Engineer: The target is a CRM domain-containing protein: MLTSKQRAFLKSEAHSLKPIVQIGKNGLNDQIKTSVRNALDARELIKVTLLQNTDEDIHEVAEILEDEIGLETVLKIGRILILYKESSRKDNRKLSVKVKAI

The starting binder is a nanobody, numbered sequentially along its chain: DVQLQASGGGSVQAGGSLRLSCVASQNIFSFNRIGWYRQVPGSQRERVALIKNDEIVYAGSVEGRFTISRDNAKNSIYLQMNNLKPEDSAVYYCRAYKSQTYWGQGTQVTVSS

This is the structural model for those sequences.
Amino acid sequence: MLTSKQRAFLKSEAHSLKPIVQIGKNGLNDQIKTSVRNALDARELIKVTLLQNTDEDIHEVAEILEDEIGLETVLKIGRILILYKESSRKDNRKLSVKVKAI
Amino acid sequence: DVQLQASGGGSVQAGGSLRLSCVASQNIFSFNRIGWYRQVPGSQRERVALIKNDEIVYAGSVEGRFTISRDNAKNSIYLQMNNLKPEDSAVYYCRAYKSQTYWGQGTQVTVSS
């Protein structure tokens, strides 16, 4: 569970991120969840966008991803999710090392 | 592929009750999330009630007035709506989730003052 200080740090780090996962008319499915898992394992902090043609609710998507992947939702705004998870690969734990020091 | 058929909507006066039903074309026992959502024109769908595994969650605006339930033998999801208010007027959609989301086609609820 992220503290308020840790969330503020991650929000700041996310400012320059570009979306790398998009959720469209096919909604949240296994392919999208795999993309999210792989992206978090590589980058630890990612931006996901819900496209205008989706019927998915952003709050529901965030809850499902939290429950199934074990990630933290840093920010939900408009159609954008900012997601965080410590990488399972030690070599990729650059951001999470900073987060844990807060 | 799962198909959901929602029914039970209608018109009632404020303070009245309605019971919504949603019948699934397949067994829903293994679904991780089962719920009811509502939408007014021009707004996003909002979650009204959810069964998540053994936990039930309600939107604050309906807590104490609405009750979600399921009958796995009948592949059915229910929403008992009591003490209805004009602000409860919306199209109500049932939803089932496992790996992906399945939506019902909706049933209109209209509450007049």

How does it sit?

Analyst: All structures and outcomes here are computed, and none has been checked by experiment. The nanobody faces an acidic helix on the target. Its Arg33, in CDR1, forms salt bridges with target Glu60, Glu63 and Asp67 and rests against Ile64. Binder Tyr37, Arg47 and Arg95 also reach Glu60, while Lys52 pairs with Asp67. In CDR3, Tyr97 lies against target Ile64 and hydrogen-bonds to Lys33 and Glu68. Each mutant is compared with the template, the best design so far.

Engineer: What do K52R, R95S, Y97Q and S99N do together?

Analyst: They are predicted to impair binding. No reliable pose emerges. Losing binder Arg95's charge or Tyr97's ring could be responsible, but the replacements cannot be separated.

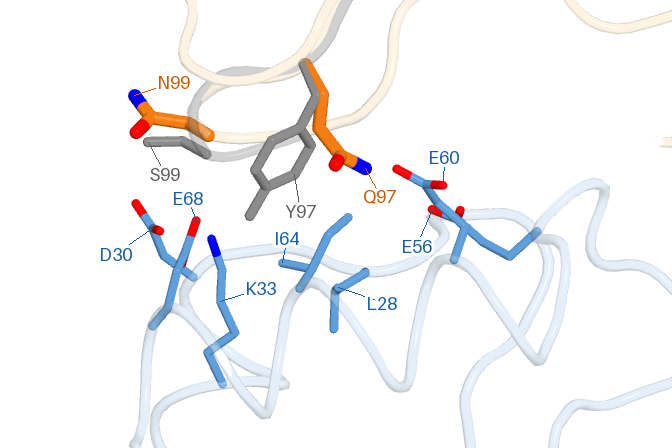
Y97Q and S99N laid onto the earlier pose near target Asp30, Lys33 and Ile64, with old side chains gray, new ones orange and target residues blue. Only one of the repeated predictions is pictured each time, with dashes for its possible hydrogen bonds; the text follows the consensus of the predictions, so the two can differ.

Engineer: And R33I, L50Q, Y97H and T101L?

Analyst: The calculation disfavors them, leaving the pose uncertain. Isoleucine cannot make binder Arg33's salt bridges, nor leucine Thr101's side-chain hydrogen bonding, so there are several suspects.

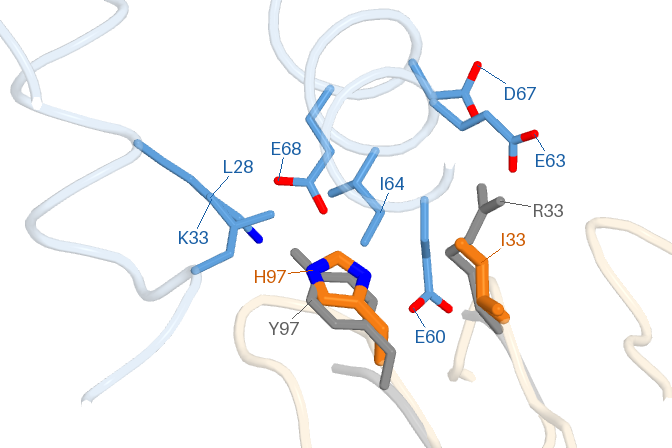
Y97H and R33I with target Lys33, Glu60, Glu63, Ile64 and Asp67.

Engineer: What about R33N alone?

Analyst: Predicted affinity decreases. Again the binder has no dependable placement. Asparagine is short and neutral, which suggests that target Glu60, Glu63 and Asp67 need arginine's reach or charge.

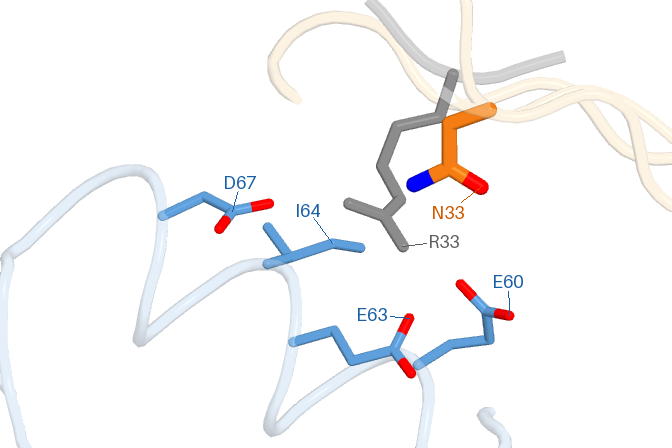
R33N with target Glu60, Glu63, Ile64 and Asp67.

Engineer: And Y97H alone?

Analyst: Predicted binding is essentially unchanged, so the template stays. Histidine gives up tyrosine's contacts with target Glu68 but still touches Ile64 and hydrogen-bonds to Lys33. A smaller polar ring apparently suffices.

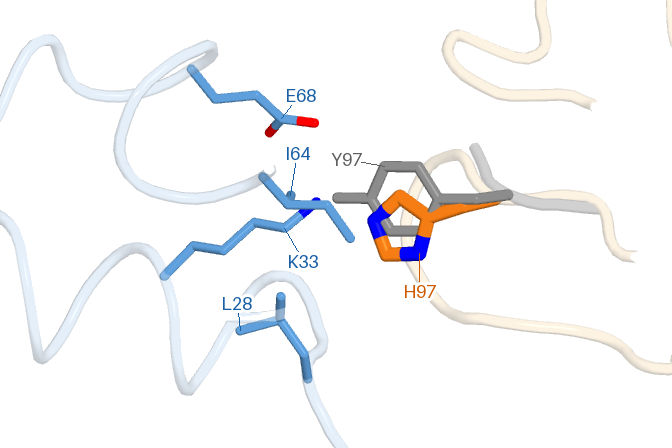
Y97H with target Leu28, Lys33, Ile64 and Glu68.

Engineer: Suppose Y97H comes with I28V, K98R and S99D.

Analyst: That is expected to help, and it becomes the template. Binder His97 now nestles against target Leu28 as well as Ile64. Arg98 makes a backbone hydrogen bond to target Lys33, as Ser99 did, and Asp99 bonds backbone to backbone with target Asp30. Binder Val28 makes no lasting contact. CDR3 may sit better, though no single replacement can take the credit.

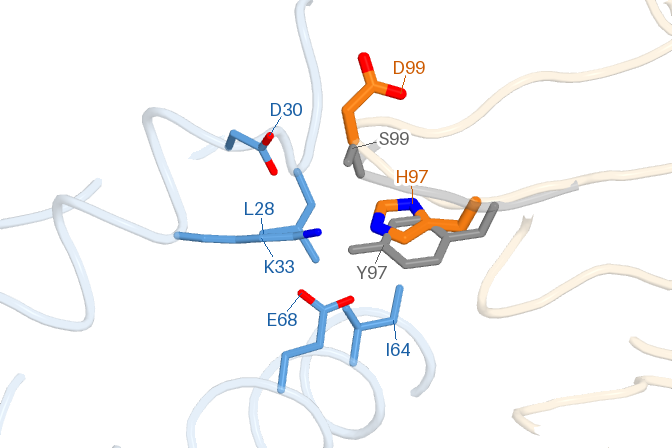
Y97H and S99D with target Leu28, Asp30, Lys33 and Ile64.

Engineer: How does H97L fare?

Analyst: It is predicted to impair binding severely. No convincing pose remains. Leucine might suit the greasy target Leu28 and Ile64, but it cannot hydrogen-bond to Lys33. The site probably wants a flat ring with a polar group.

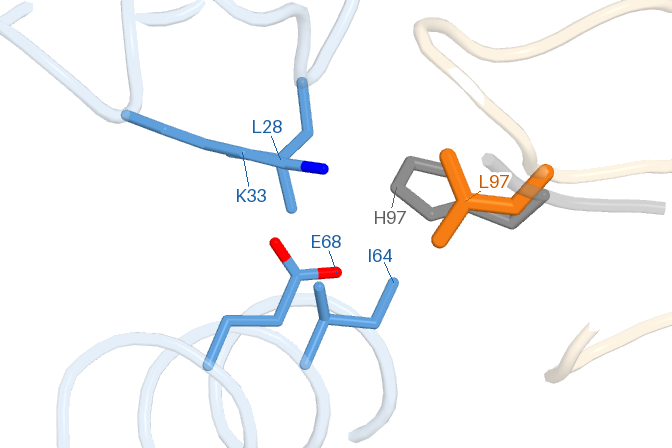
H97L with target Leu28, Lys33, Ile64 and Glu68.

Engineer: What does R95Y do in CDR3?

Analyst: Predicted affinity increases, and Tyr95 is carried forward. Arginine's salt bridges with target Glu56 and Glu60 give way to a ring that lies against Glu60 and hydrogen-bonds to it. Binder Thr101 gains a backbone bond with target Leu28, and Lys52 switches from Asp67 to Glu63. With binder Arg33 and Arg47 already serving Glu60, packing may be worth more than another charge.

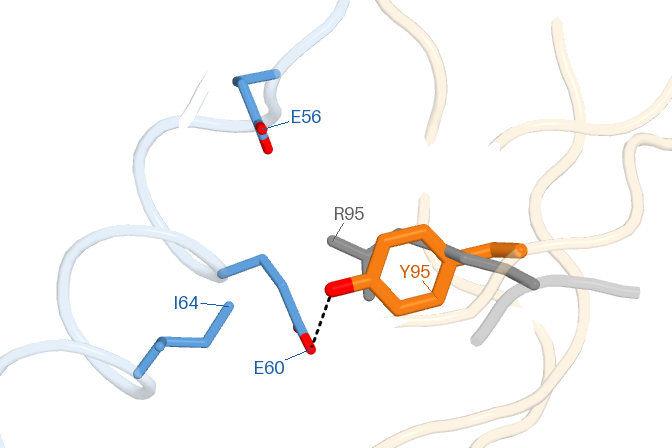
R95Y with target Glu56, Glu60 and Ile64.

Engineer: How about R33K with L50V?

Analyst: The pair is strongly disfavored by the calculation. Its pose is unresolved. Binder Leu50 only grazes target Glu60, so suspicion falls on Lys33, which keeps the charge but lacks arginine's broad hydrogen-bonding tip. The valine may contribute too.

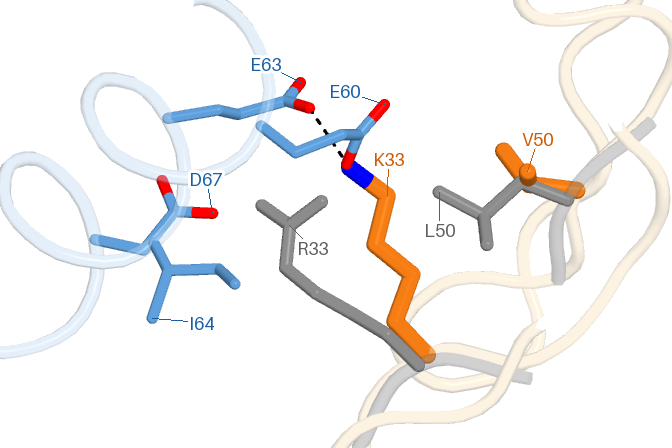
R33K and L50V with target Glu60, Glu63, Ile64 and Asp67.

Engineer: What if F31K is combined with Y95R, H97Y and D99S?

Analyst: That is expected to hurt. Binder positions 95, 97 and 99 return to their starting residues, while Lys31 makes no stable contact. The bond to target Glu68 comes back, but the contacts with Leu28 and the backbone bond with Asp30 disappear, plausibly loosening CDR3.

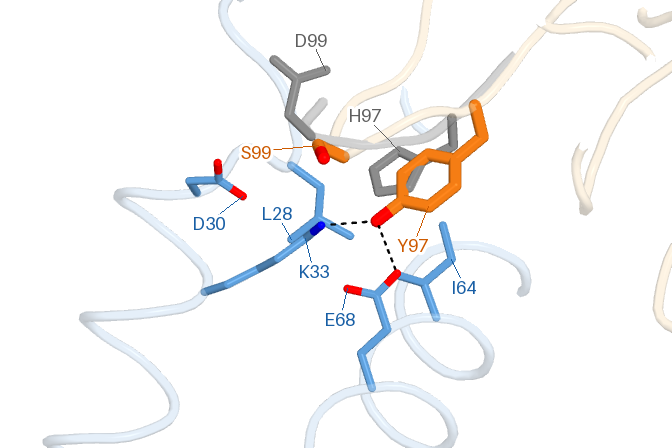
H97Y and D99S with target Leu28, Asp30, Lys33 and Glu68.

Engineer: And K52R with H97Y?

Analyst: Predicted affinity falls. Binder Arg52 keeps the salt bridge with target Glu63. Tyr97 reaches Glu68 but leaves Leu28, and binder Asp99 and Gln100 lose their hold on target Asp30 and Asn29. The larger ring may displace the loop, although this mutant does not isolate it.

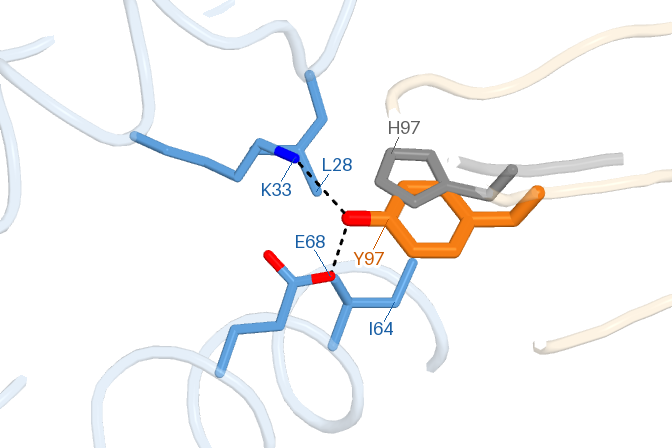
H97Y with target Leu28, Lys33, Ile64 and Glu68.

Engineer: What happens with R98D and T101R?

Analyst: They are expected to hurt badly. The binder finds no settled pose. In the template, Thr101 fits against target Glu56 and bonds to it and to Leu28's backbone, so arginine may be too bulky there. Reversing the charge at binder position 98 could also disturb the loop.

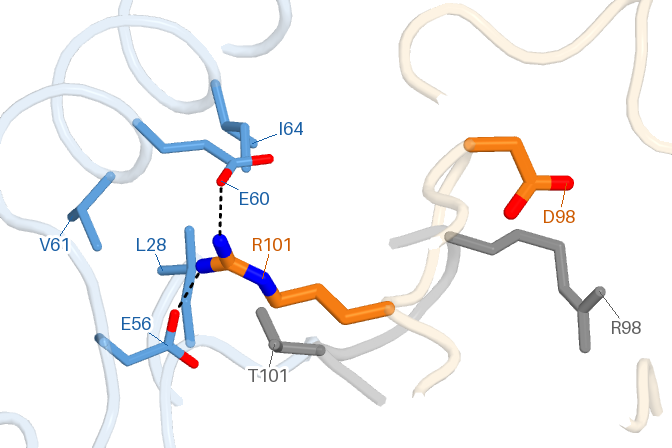
T101R and R98D with target Leu28, Glu56, Glu60 and Ile64.

Engineer: What about R33W?

Analyst: Predicted affinity drops sharply. Tryptophan lies against target Glu63, Ile64 and Asp67, but arginine's salt bridges are gone, and binder Tyr95 loses Glu60. A new hydrogen bond from binder Asn53 to Asp67 accompanies this. Covering these acids seems a poor substitute for pairing with them.

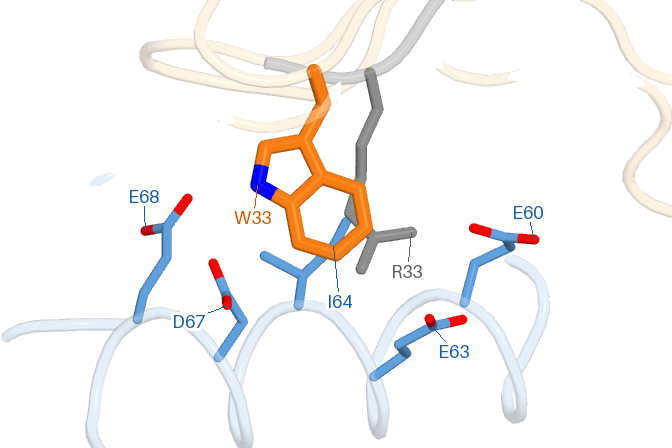
R33W with target Glu60, Glu63, Ile64 and Asp67.

Engineer: And D99R?

Analyst: The calculation disfavors it heavily. No trustworthy pose is found. Binder Asp99 holds target Asp30 through its backbone, so that contact alone does not explain the result. A long positive side chain may crowd the loop or repel nearby target Lys33.

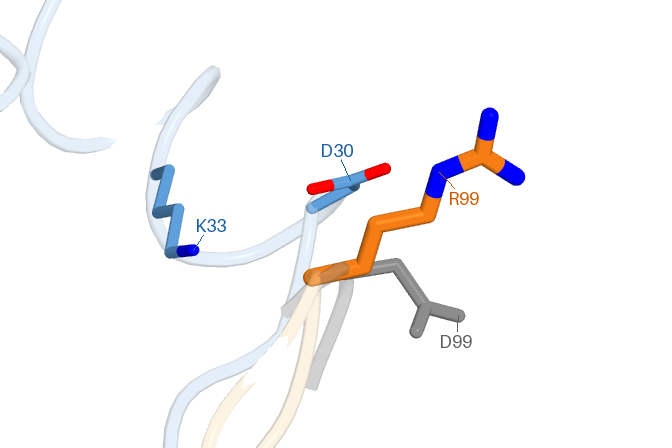
D99R with target Asp30 and Lys33.

Engineer: What do N53G and I56T do in CDR2?

Analyst: They are predicted to improve binding, and both join the template. Neither position contacts the target consistently, before or after. Binder Tyr37 gains a hydrogen bond to target Asp57, so the effect may be indirect, perhaps through the shape of CDR2.

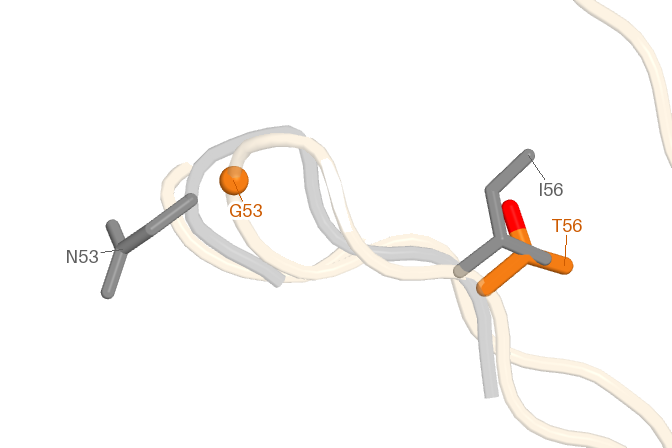
N53G and I56T, with no target residue close enough to draw.

Engineer: And F29S in CDR1?

Analyst: The calculation favors it, making this the new template. Neither side chain has a lasting target contact, and binder Tyr95 even loses its hydrogen bond to target Glu60. The contacts do not explain the gain.

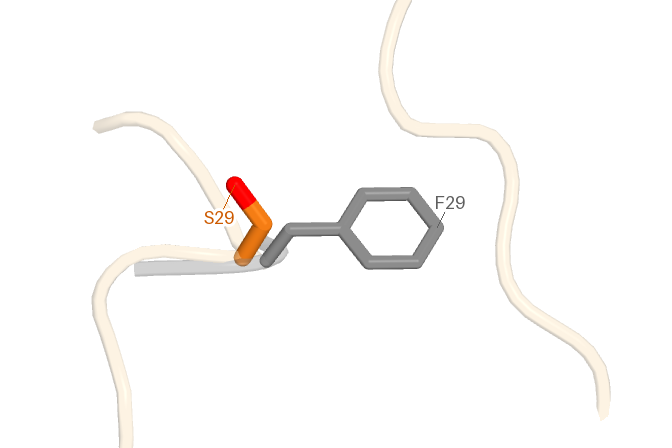
F29S, with no target residue close enough to draw.

Engineer: How do L50Y and R98Y fare?

Analyst: They are expected to hurt considerably. Binder Tyr98 keeps the backbone bond to target Lys33, and Tyr50 only brushes Glu63. Binder Arg45 loses its salt bridge and packing with target Asp55, while Lys52 moves from Glu63 to Asp67. Despite new hydrogen bonds to target Glu60 and Glu68, the binder may have shifted into a poorer fit.

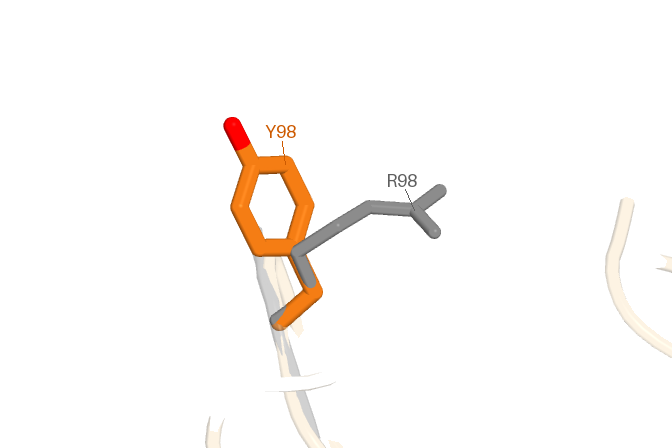
R98Y, with no target residue close enough to draw.

Engineer: What about R33L with H97R?

Analyst: Predicted binding is much weaker. The pose cannot be assigned with confidence. Binder Leu33 offers the acidic helix no charge, and Arg97 removes the ring beside target Leu28 and Ile64 while bringing positive charge toward target Lys33. Either could be enough.

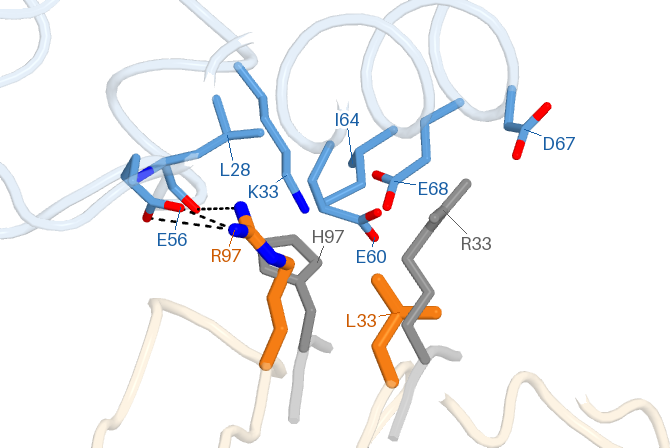
H97R and R33L with target Leu28, Lys33, Glu60, Ile64 and Asp67.

Engineer: Which design comes out best overall?

Analyst: The one carrying I28V, F29S, N53G, I56T, R95Y, Y97H, K98R and S99D. It has a confidently modelled interface and is predicted to bind far better than the start.

Its sequence is: DVQLQASGGGSVQAGGSLRLSCVASQNVSSFNRIGWYRQVPGSQRERVALIKGDETVYAGSVEGRFTISRDNAKNSIYLQMNNLKPEDSAVYYCYAHRDQTYWGQGTQVTVSS

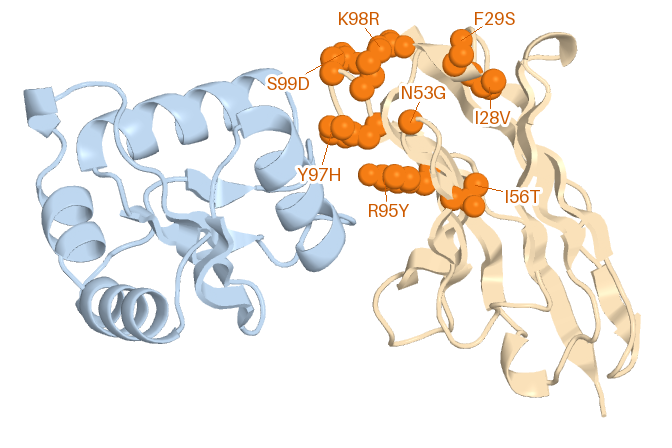
The final complex, with the target pale blue, the binder pale orange and side chains that differ from the start as orange spheres.

Engineer: So what does this target want from a binder?

Analyst: The predictions favor positive side chains facing its acidic helix, above all binder Arg33 against target Glu60, Glu63 and Asp67, supported by Arg47 and Lys52. At binder position 95, they prefer tyrosine packed against Glu60. Position 97 suits a polar ring that touches target Ile64 and bonds to Lys33, with histidine also reaching Leu28 in the best design.

The rest of CDR3, Arg98 through Thr101, follows target Leu28, Asn29, Asp30 and Lys33, largely through backbone bonds. On the framework, Tyr37 holds target Asp57 and Glu60, while Arg45 and Trp103 meet Asp55.

The calculation argues against replacing binder Arg33, putting leucine at 97 or putting arginine at 99. An acidic target does not reward positive charge everywhere.